# Nanobody swaps against NAD(P)H-quinone oxidoreductase subunit O

The target is subunit O of NAD(P)H-quinone oxidoreductase from Cyanobacteria bacterium K_Offshore_surface_m2_239.

Target sequence: MADFSVSLKKGSLVRLNPEAYRGSLEAGASDAEVPAYVLEGPGDILLVKGEHAQIRWRRPVPDVWLRLDQLQPWQP

Starting nanobody: EVQLLESGGGLVQAGDSLRLSCAASGRTFSIGAMGWFRQAPGKEREFVAAINRRGGRTYYADSVKGRFTISRDNAKNTVYLQMNSLKPEDTAIYYCAAMRKGRVAAFSSENNYNYWGQGTQVTVSS

Co-folded model of the target and the binder:
């Protein structure tokens, strides 16, 4: 999944990029399998700070900060 | 509820070593990853190191890699930061932090950590 020249910013809809996540620090440290709602999306980017974005998943779960380089645009 | 208490800070000279400890108490079975952050005067708090729940995976900021070692003793609910070859640039308040287990979350983002200690001062003089 190549970069589509779309910047991830506040308001963007995203999902986890599973190829970027595999082998990452976060994958190596996770004690659970990645939930379907994270893999499928969408999640809303609420804020961007540095290399991180705050994500609100469309589920009743707490907001979470994820790395921008582990996210990709959500496609219906 | 989880409480974290750091210890082991102090004043040392460049090149010295220092070992920080962080004891967790309360409902510690809910703790997942743990980490250390630091904040120098006038700077934002930055990630230093993290260790996963079981202790087999460790992660370091580039500025400390090769000099600092994080470890944990789950029987004692304690995480450690061994700091070798200390530099004046390592001067900061060091904070222990913990996440709840079962999350897909960036370890380098302080905002994902649910529990925080009060901090311990490390001062490295030349």
């Amino acid at each position: 999944m190549a970069d589509f020249s779309v910047s991830l910013k506040k308001g963007s809809l995203v999902r986890l990029n599973p190829e970027a996540y595999r082998g990452s620090l976060e994958a190596g440290a996770s004690d659970a399998e990645v939930p379907a709602y994270v893999l499928e999306g969408p999640g809303d980017i609420l804020l961007v700070k540095g290399e991180h974005a705050q994500i609100r998943w469309r589920r009743p779960v707490p907001d979470v900060w994820l790395r921008l380089d582990q996210l990709q645009p959500w496609q219906p | 509820e989880v409480q974290l208490l750091e210890s082991g800070g102090g004043l040392v000279q460049a090149g010295d070593s220092l070992r920080l400890s962080c004891a967790a108490s309360g409902r510690t079975f809910s703790i997942g990853a743990m980490g250390w952050f630091r904040q120098a005067p006038g700077k934002e708090r930055e990630f230093v190191a993290a260790i996963n729940r079981r202790g087999g995976r460790t992660y370091y900021a580039d500025s400390v890699k090769g000099r600092f070692t994080i470890s944990r003793d789950n029987a004692k609910n304690t995480v450690y930061l061994q700091m070798n070859s200390l530099k004046p640039e390592d001067t900061a308040i060091y904070y222990c932090a913990a996440m709840r287990k079962g999350r897909v979350a960036a370890f380098s983002s302080e905002n994902n950590y649910n529990y925080w200690g009060q901090g311990t001062q490390v001062t490295v003089s030349s």

The site combines a stretch of helix and loop, from target Tyr21 to Val38, with strands bearing Lys49, His52 and Val64 through Arg67. The nanobody meets it mainly through its CDR2 and CDR3 loops. Numbering is sequential along each chain and follows no antibody scheme.

All structures and binding outcomes here are computed, and none is measured. Each mutant is built on and compared with the reference, the best design so far. Swaps always refer to nanobody residues.

## Val104→Tyr

Problem: How does predicted binding respond to Val104→Tyr in CDR3?

Solution: It is essentially unchanged, and the reference stays. Valine rests against target Tyr21 and Val34. Tyrosine also reaches Pro35, Val38 and Leu66, while nanobody Ser108 gains a hydrogen bond to target Arg67. Covering more of this hydrophobic patch brings no clear benefit.

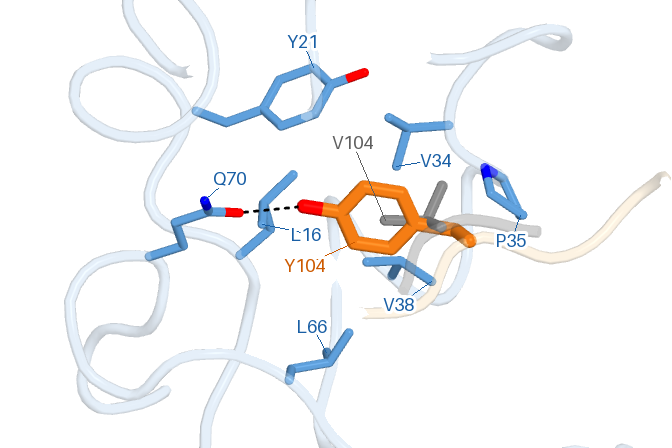
Val104→Tyr near target Tyr21, Val34 and Leu66, with the old side chain gray, the new one orange and target residues blue. In every panel, a dashed line is a polar contact in that particular model; the discussion ignores those that don't recur across predictions.

## Asn112→Asp

Problem: What does Asn112→Asp do in CDR3?

Solution: Predicted binding is reduced, so the swap is dropped. Both residues lie against target Trp65 and hydrogen-bond to its backbone, but nanobody Phe107 loses its backbone bond to target Glu26. A negative charge may be poorly accommodated beside Trp65.

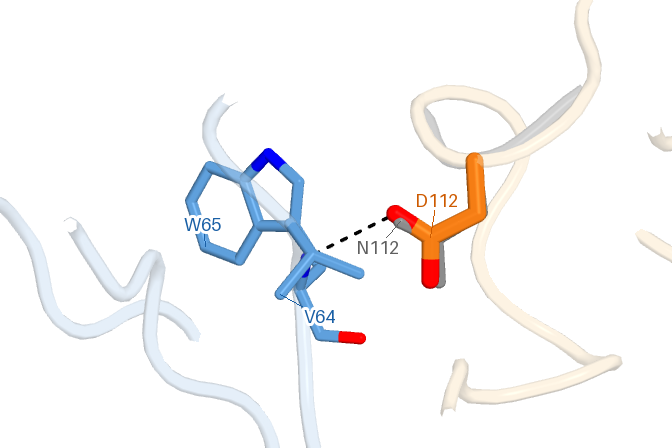
Asn112→Asp with target Val64 and Trp65.

## Gly102→Arg + Ser108→Trp

Problem: What follows from Gly102→Arg + Ser108→Trp, both in CDR3?

Solution: Predicted binding is greatly reduced, and neither swap is kept. Originally, glycine grazes target Asp31 and Ala32, and serine hydrogen-bonds to His52. The mutant cannot be placed reliably on the target. Either large side chain could be crowding the interface.

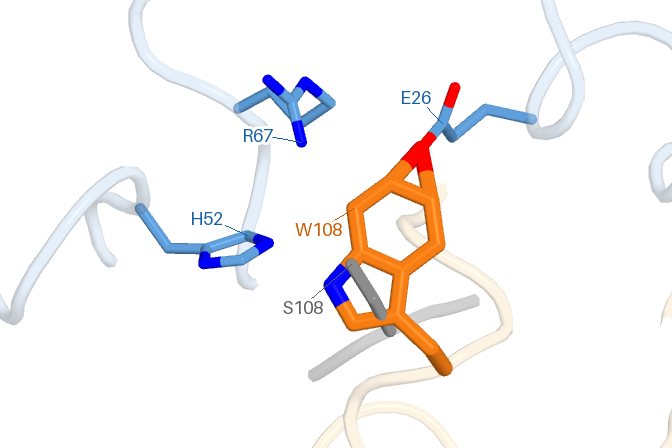
Ser108→Trp with target Glu26, His52 and Arg67.

## Arg53→Lys + Ser108→His

Problem: How does Arg53→Lys + Ser108→His, spanning CDR2 and CDR3, fare?

Solution: The pair reduces predicted binding and is discarded. Lysine, like arginine, only brushes target Asp31. Histidine gives up serine's hydrogen bond to target His52, and neighboring Ser109 loses its contact there too. That suggests position 108 is responsible, though neither swap is tested alone.

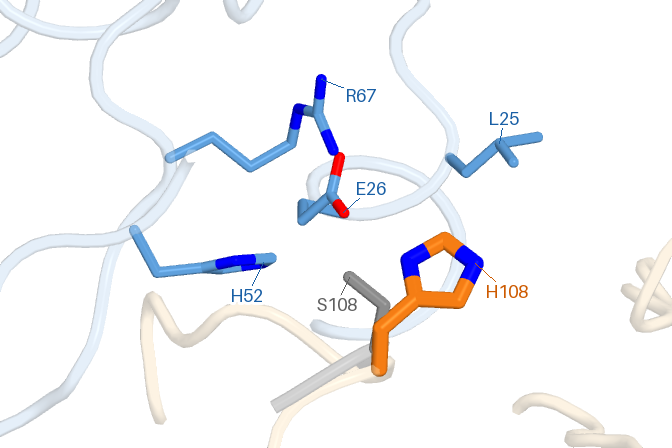
Ser108→His with target Glu26, His52 and Arg67.

## Arg53→Trp + Asn111→Phe

Problem: What is the effect of Arg53→Trp in CDR2 and Asn111→Phe in CDR3?

Solution: Predicted binding is improved, and this mutant becomes the reference. Position 53 goes from skimming target Asp31 to having no persistent contact. Phenylalanine, like asparagine, sits against target Trp65. One aromatic ring plausibly suits another, but the credit belongs to the pair.

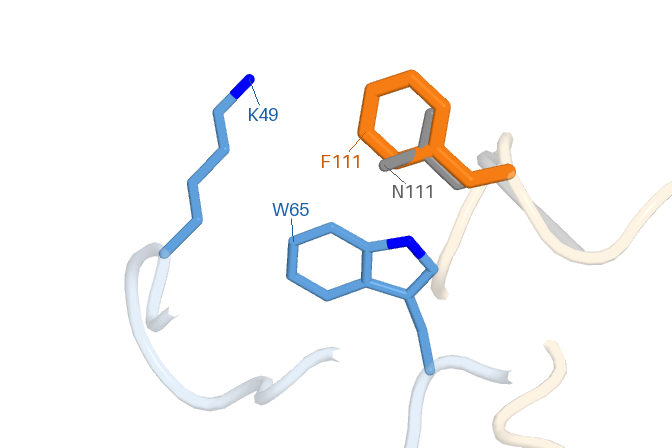
Asn111→Phe with target Lys49 and Trp65.

## Arg103→Gln + Phe107→Leu

Problem: What happens with Arg103→Gln + Phe107→Leu in CDR3?

Solution: Predicted binding holds about level, so the reference stands. Glutamine loses arginine's contact with target Val64 and only grazes Ser30. Leucine covers target Leu25, Glu26 and Ala29 as phenylalanine does, and makes a backbone hydrogen bond to Glu26. Nanobody Arg57 gains a bond to the target's Ser24 backbone. Gains and losses may cancel.

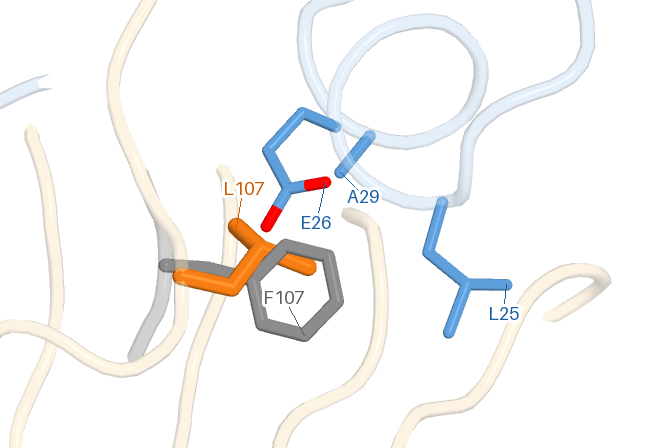
Phe107→Leu with target Leu25, Glu26 and Ala29.

## Ala106→Ile + Asn112→Asp

Problem: How does CDR3 take Ala106→Ile + Asn112→Asp?

Solution: Predicted binding falls sharply, and the pair is rejected. In the reference, both positions hydrogen-bond to the backbone of target Trp65, and alanine nestles against Leu66. The mutant has no dependable modelled placement. Asp112 is already unfavorable alone, and a branched isoleucine may also obstruct the close approach of the backbones.

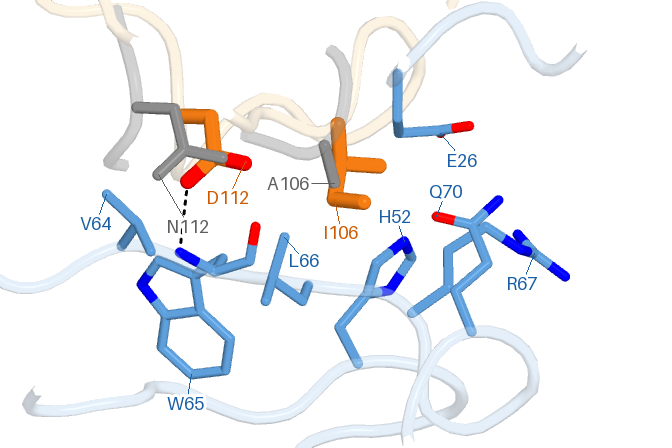
Ala106→Ile + Asn112→Asp with target Val64, Trp65, Leu66 and Arg67.

## Tyr113→Leu

Problem: What does Tyr113→Leu in CDR3 change?

Solution: Predicted binding is greatly improved, making this the new reference. Neither residue keeps any regular contact with the target. Elsewhere, nanobody Gly102 gains a backbone-to-backbone hydrogen bond with target Ser30, Arg57 meets Gly23, and Tyr59 meets Arg67. The effect seems indirect, perhaps through the way CDR3 settles.

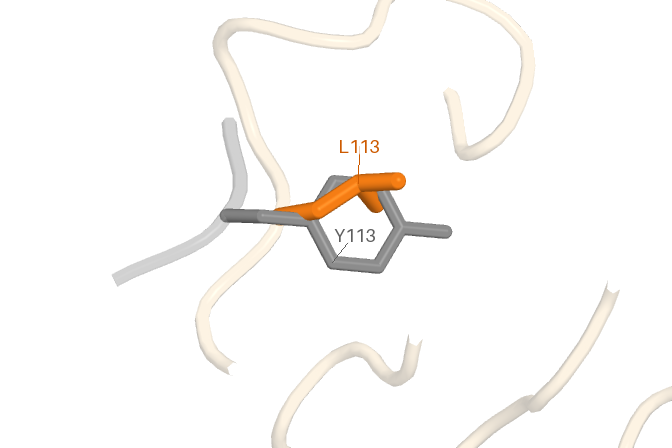
Tyr113→Leu, with no target residue close enough to draw.

## Val104→Leu

Problem: How does Val104→Leu in CDR3 compare?

Solution: It reduces predicted binding substantially, and valine stays. Leucine keeps target Tyr21 and Val34 and adds Val38 and Leu66. The contacts do not explain the loss. Neither does size alone, since the larger tyrosine is tolerated in the starting design.

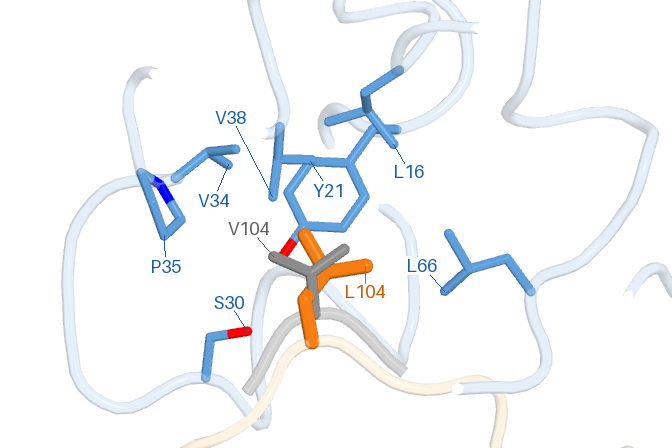
Val104→Leu with target Tyr21, Val34, Val38 and Leu66.

## Thr58→Tyr

Problem: What comes of Thr58→Tyr in CDR2?

Solution: Predicted binding is practically unchanged, and threonine is retained. Either residue only skims target Leu25. Nanobody Arg57 gains contact with Leu25 and Tyr59 hydrogen-bonds to Glu26, while Tyr59 and Ala106 lose touch with target Arg67. This looks like an even trade.

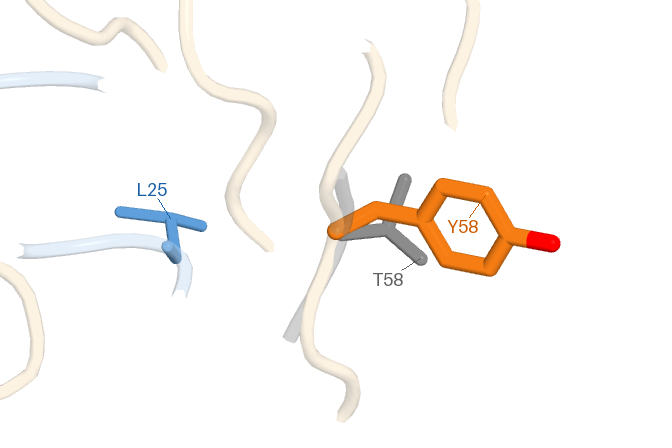
Thr58→Tyr with target Leu25.

## Ala50→Tyr

Problem: Where does Ala50→Tyr in CDR2 leave predicted binding?

Solution: It is much reduced, so alanine remains. Alanine lightly touches target Leu25, whereas tyrosine presses against Leu25, Gly28 and Ala29. Meanwhile, nanobody Arg57 loses target Gly23, and Tyr59 and Ala106 lose Arg67. The ring may wedge the helix away and disturb the wider fit.

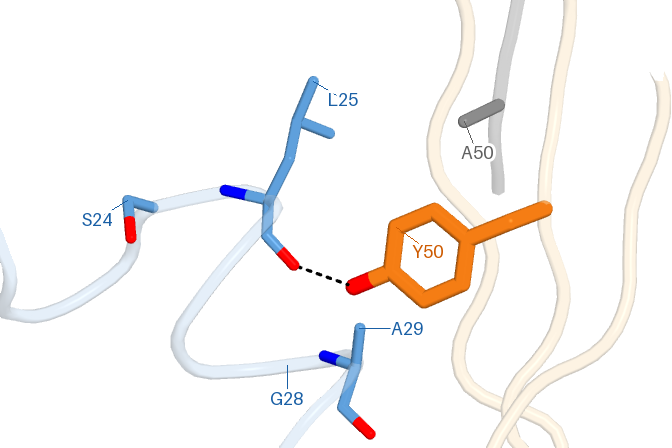
Ala50→Tyr with target Leu25, Gly28 and Ala29.

## Asn52→Gly + Phe111→Leu

Problem: What results from Asn52→Gly in CDR2 with Phe111→Leu in CDR3?

Solution: A large reduction in predicted binding rules the pair out. Glycine retains little of asparagine's contact with target Gly28 and Ala29, while leucine still meets Trp65. Nanobody Ala33 and Trp53 gain target Ala29 and Asp31, respectively, but Tyr59 and Ala106 lose Arg67. Either swap could loosen the fit by removing bulk.

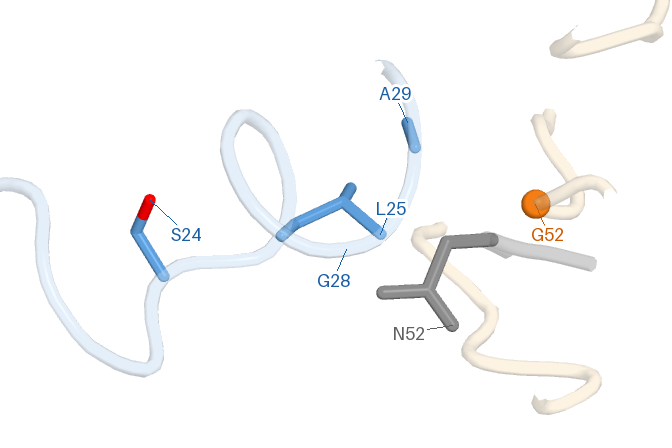
Asn52→Gly with target Leu25, Gly28 and Ala29.

## Arg103→Leu

Problem: What does Arg103→Leu do in CDR3?

Solution: Predicted binding drops steeply, and arginine is kept. The backbone hydrogen bond to target Ser30 survives, and nanobody Ala105 gains target Val64, but Asn52 loses Gly28 and Ala106 loses Arg67. Since glutamine is tolerated in an earlier pair, polarity may matter here more than charge.

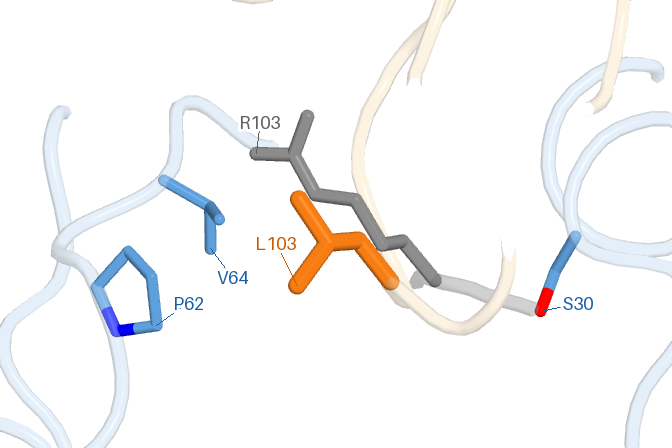
Arg103→Leu with target Ser30, Pro62 and Val64.

## Ala50→Asp + Asn112→Ala

Problem: How does Ala50→Asp in CDR2 with Asn112→Ala in CDR3 perform?

Solution: Predicted binding is strongly reduced, leaving the reference in place. No trustworthy bound arrangement emerges. Aspartate puts a charge where alanine borders hydrophobic target Leu25, and Ala112 lacks the amide that asparagine offers Trp65. Either could be costly.

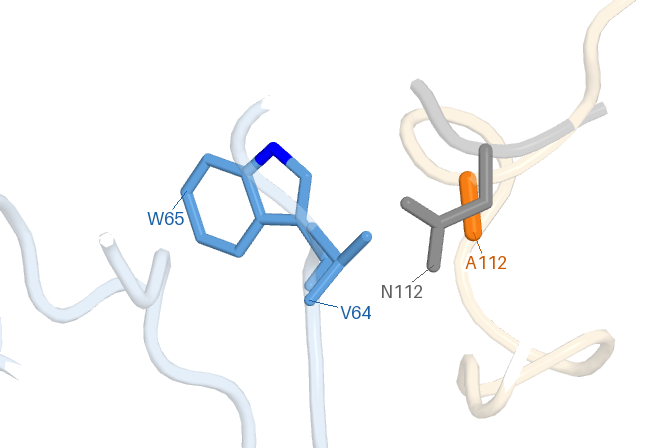
Asn112→Ala with target Val64 and Trp65.

## Arg103→Phe + Asn112→Thr

Problem: What is the outcome of Arg103→Phe + Asn112→Thr in CDR3?

Solution: The mutant has greatly reduced predicted binding and is set aside. Phenylalanine keeps the backbone bond to target Ser30 and reaches Pro62, but threonine loses the hydrogen bond to Trp65 and most of the contact. Despite gains at nanobody Ala33 and Phe107, Asn52 and Arg57 lose contacts, and the salt bridge from framework Glu44 to target Lys49 disappears. Both swaps are plausible causes.

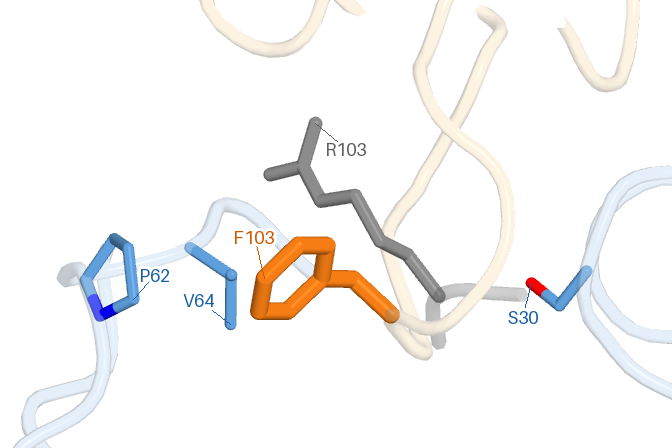
Arg103→Phe with target Ser30, Pro62 and Val64.

## Gly32→Leu + Arg57→Asn

Problem: What happens when Gly32→Leu in CDR1 joins Arg57→Asn in CDR2?

Solution: Predicted binding is reduced by a wide margin, and neither carries forward. Position 32 stays peripheral, brushing target Ser30 and Asp31 instead of Ala29. Position 57 shifts from target Gly23 to Leu25. Nanobody Arg103 and Phe107 gain contacts, but Gly102 loses its bond to target Ser30 and Ala106 loses Arg67, suggesting that CDR3 is displaced.

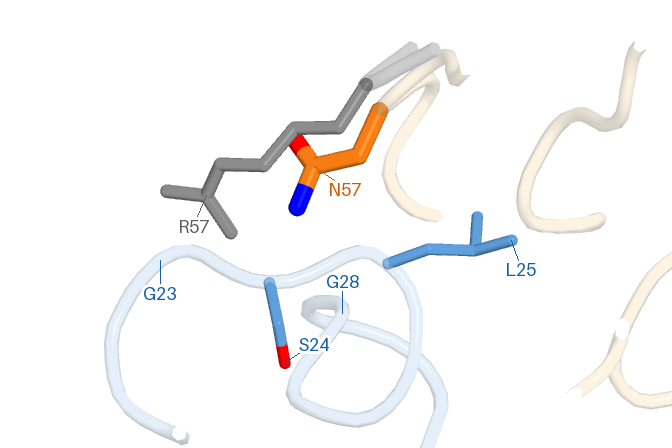
Arg57→Asn with target Gly23, Ser24, Leu25 and Gly28.

## Met99→Ile

Problem: How does Met99→Ile in CDR3 affect predicted binding?

Solution: It is improved, and the mutant takes over as the reference. Both residues only graze target Ala29. However, nanobody Lys101 gains a salt bridge with target Asp31, Val104 reaches Val38, and Arg57 meets Leu25. The stiffer, branched isoleucine may steady the base of the loop.

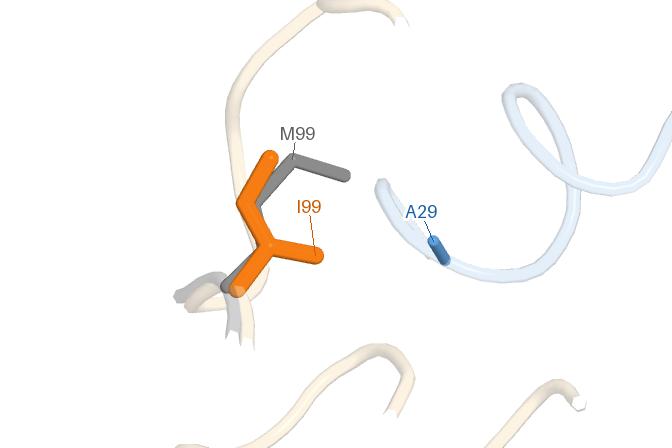
Met99→Ile with target Ala29.

## Gly102→Leu

Problem: What follows from Gly102→Leu in CDR3?

Solution: Predicted binding is greatly reduced, so glycine stays. Its backbone hydrogen bond to target Ser30 dwindles to a light touch with leucine. Nanobody Arg103 also loses its bond to Ser30, and Lys101 its salt bridge with Asp31. Glycine probably permits a close approach or turn that larger residues hinder, consistent with the earlier Arg102 pair.

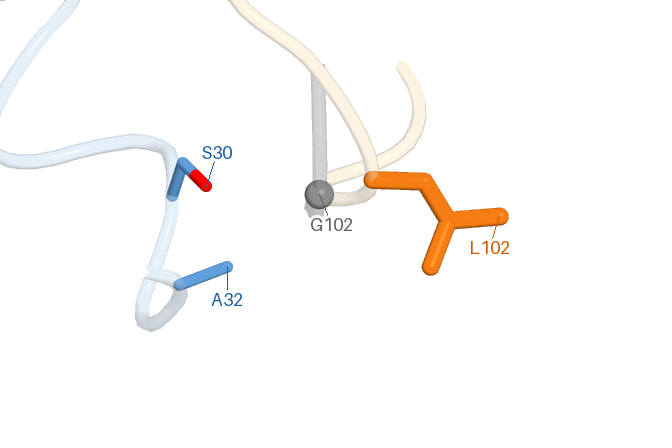
Gly102→Leu with target Ser30 and Ala32.

## Ser108→Gly

Problem: What does Ser108→Gly in CDR3 bring?

Solution: Predicted binding is effectively unchanged, and the reference keeps serine. Glycine gives up hydrogen bonds to target His52 and Arg67, while nanobody Tyr59 gains one to Glu26. Taken with the histidine and tryptophan pairs, this suggests that small size matters more here than the hydroxyl.

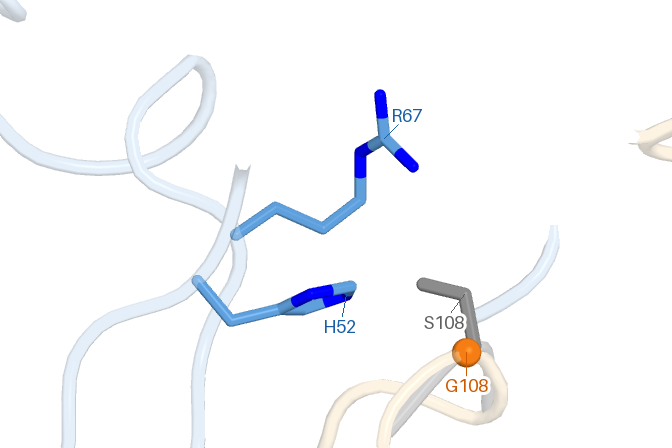
Ser108→Gly with target His52 and Arg67.

## The final design

The best design carries Arg53→Trp + Met99→Ile + Asn111→Phe + Tyr113→Leu. Its predicted binding is greatly improved over the start, and its interface is modelled with confidence.

Final sequence: EVQLLESGGGLVQAGDSLRLSCAASGRTFSIGAMGWFRQAPGKEREFVAAINWRGGRTYYADSVKGRFTISRDNAKNTVYLQMNSLKPEDTAIYYCAAIRKGRVAAFSSEFNLNYWGQGTQVTVSS

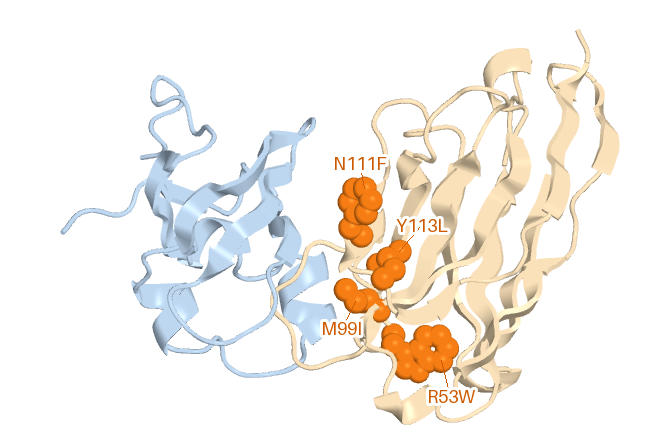
The whole final complex, with the target pale blue, the nanobody pale orange and side chains that differ from the start as orange spheres.

## What this target wants

The predictions favor a CDR3 that lies close to the target's backbone. Nanobody Gly102 and Arg103 bond to target Ser30, and Ala106 and Asn112 to Trp65. They favor glycine at 102, a polar residue at 103, asparagine at 112 and, less certainly, small residues at 106 and 108.

For nonpolar contacts, they favor nanobody Val104 against target Tyr21, Val34 and Val38, with phenylalanine or possibly leucine at 107 against Leu25. Phe111 lies against Trp65, though its benefit is seen only alongside Trp53. In CDR2, small Ala50 joins Asn52, Arg57 and Tyr59 around target Leu25. Charges pair up too: nanobody Arg54 and Lys101 with target Asp31, and Glu44 with Lys49.

The predictions disfavor bulk at 50 and 102, hydrophobic residues at 103, leucine at 104 and aspartate at 112. Extra contact alone does not reliably help. The individually demonstrated gains in predicted binding come from Ile99 and Leu113, which make little or no target contact and probably help position the residues that do.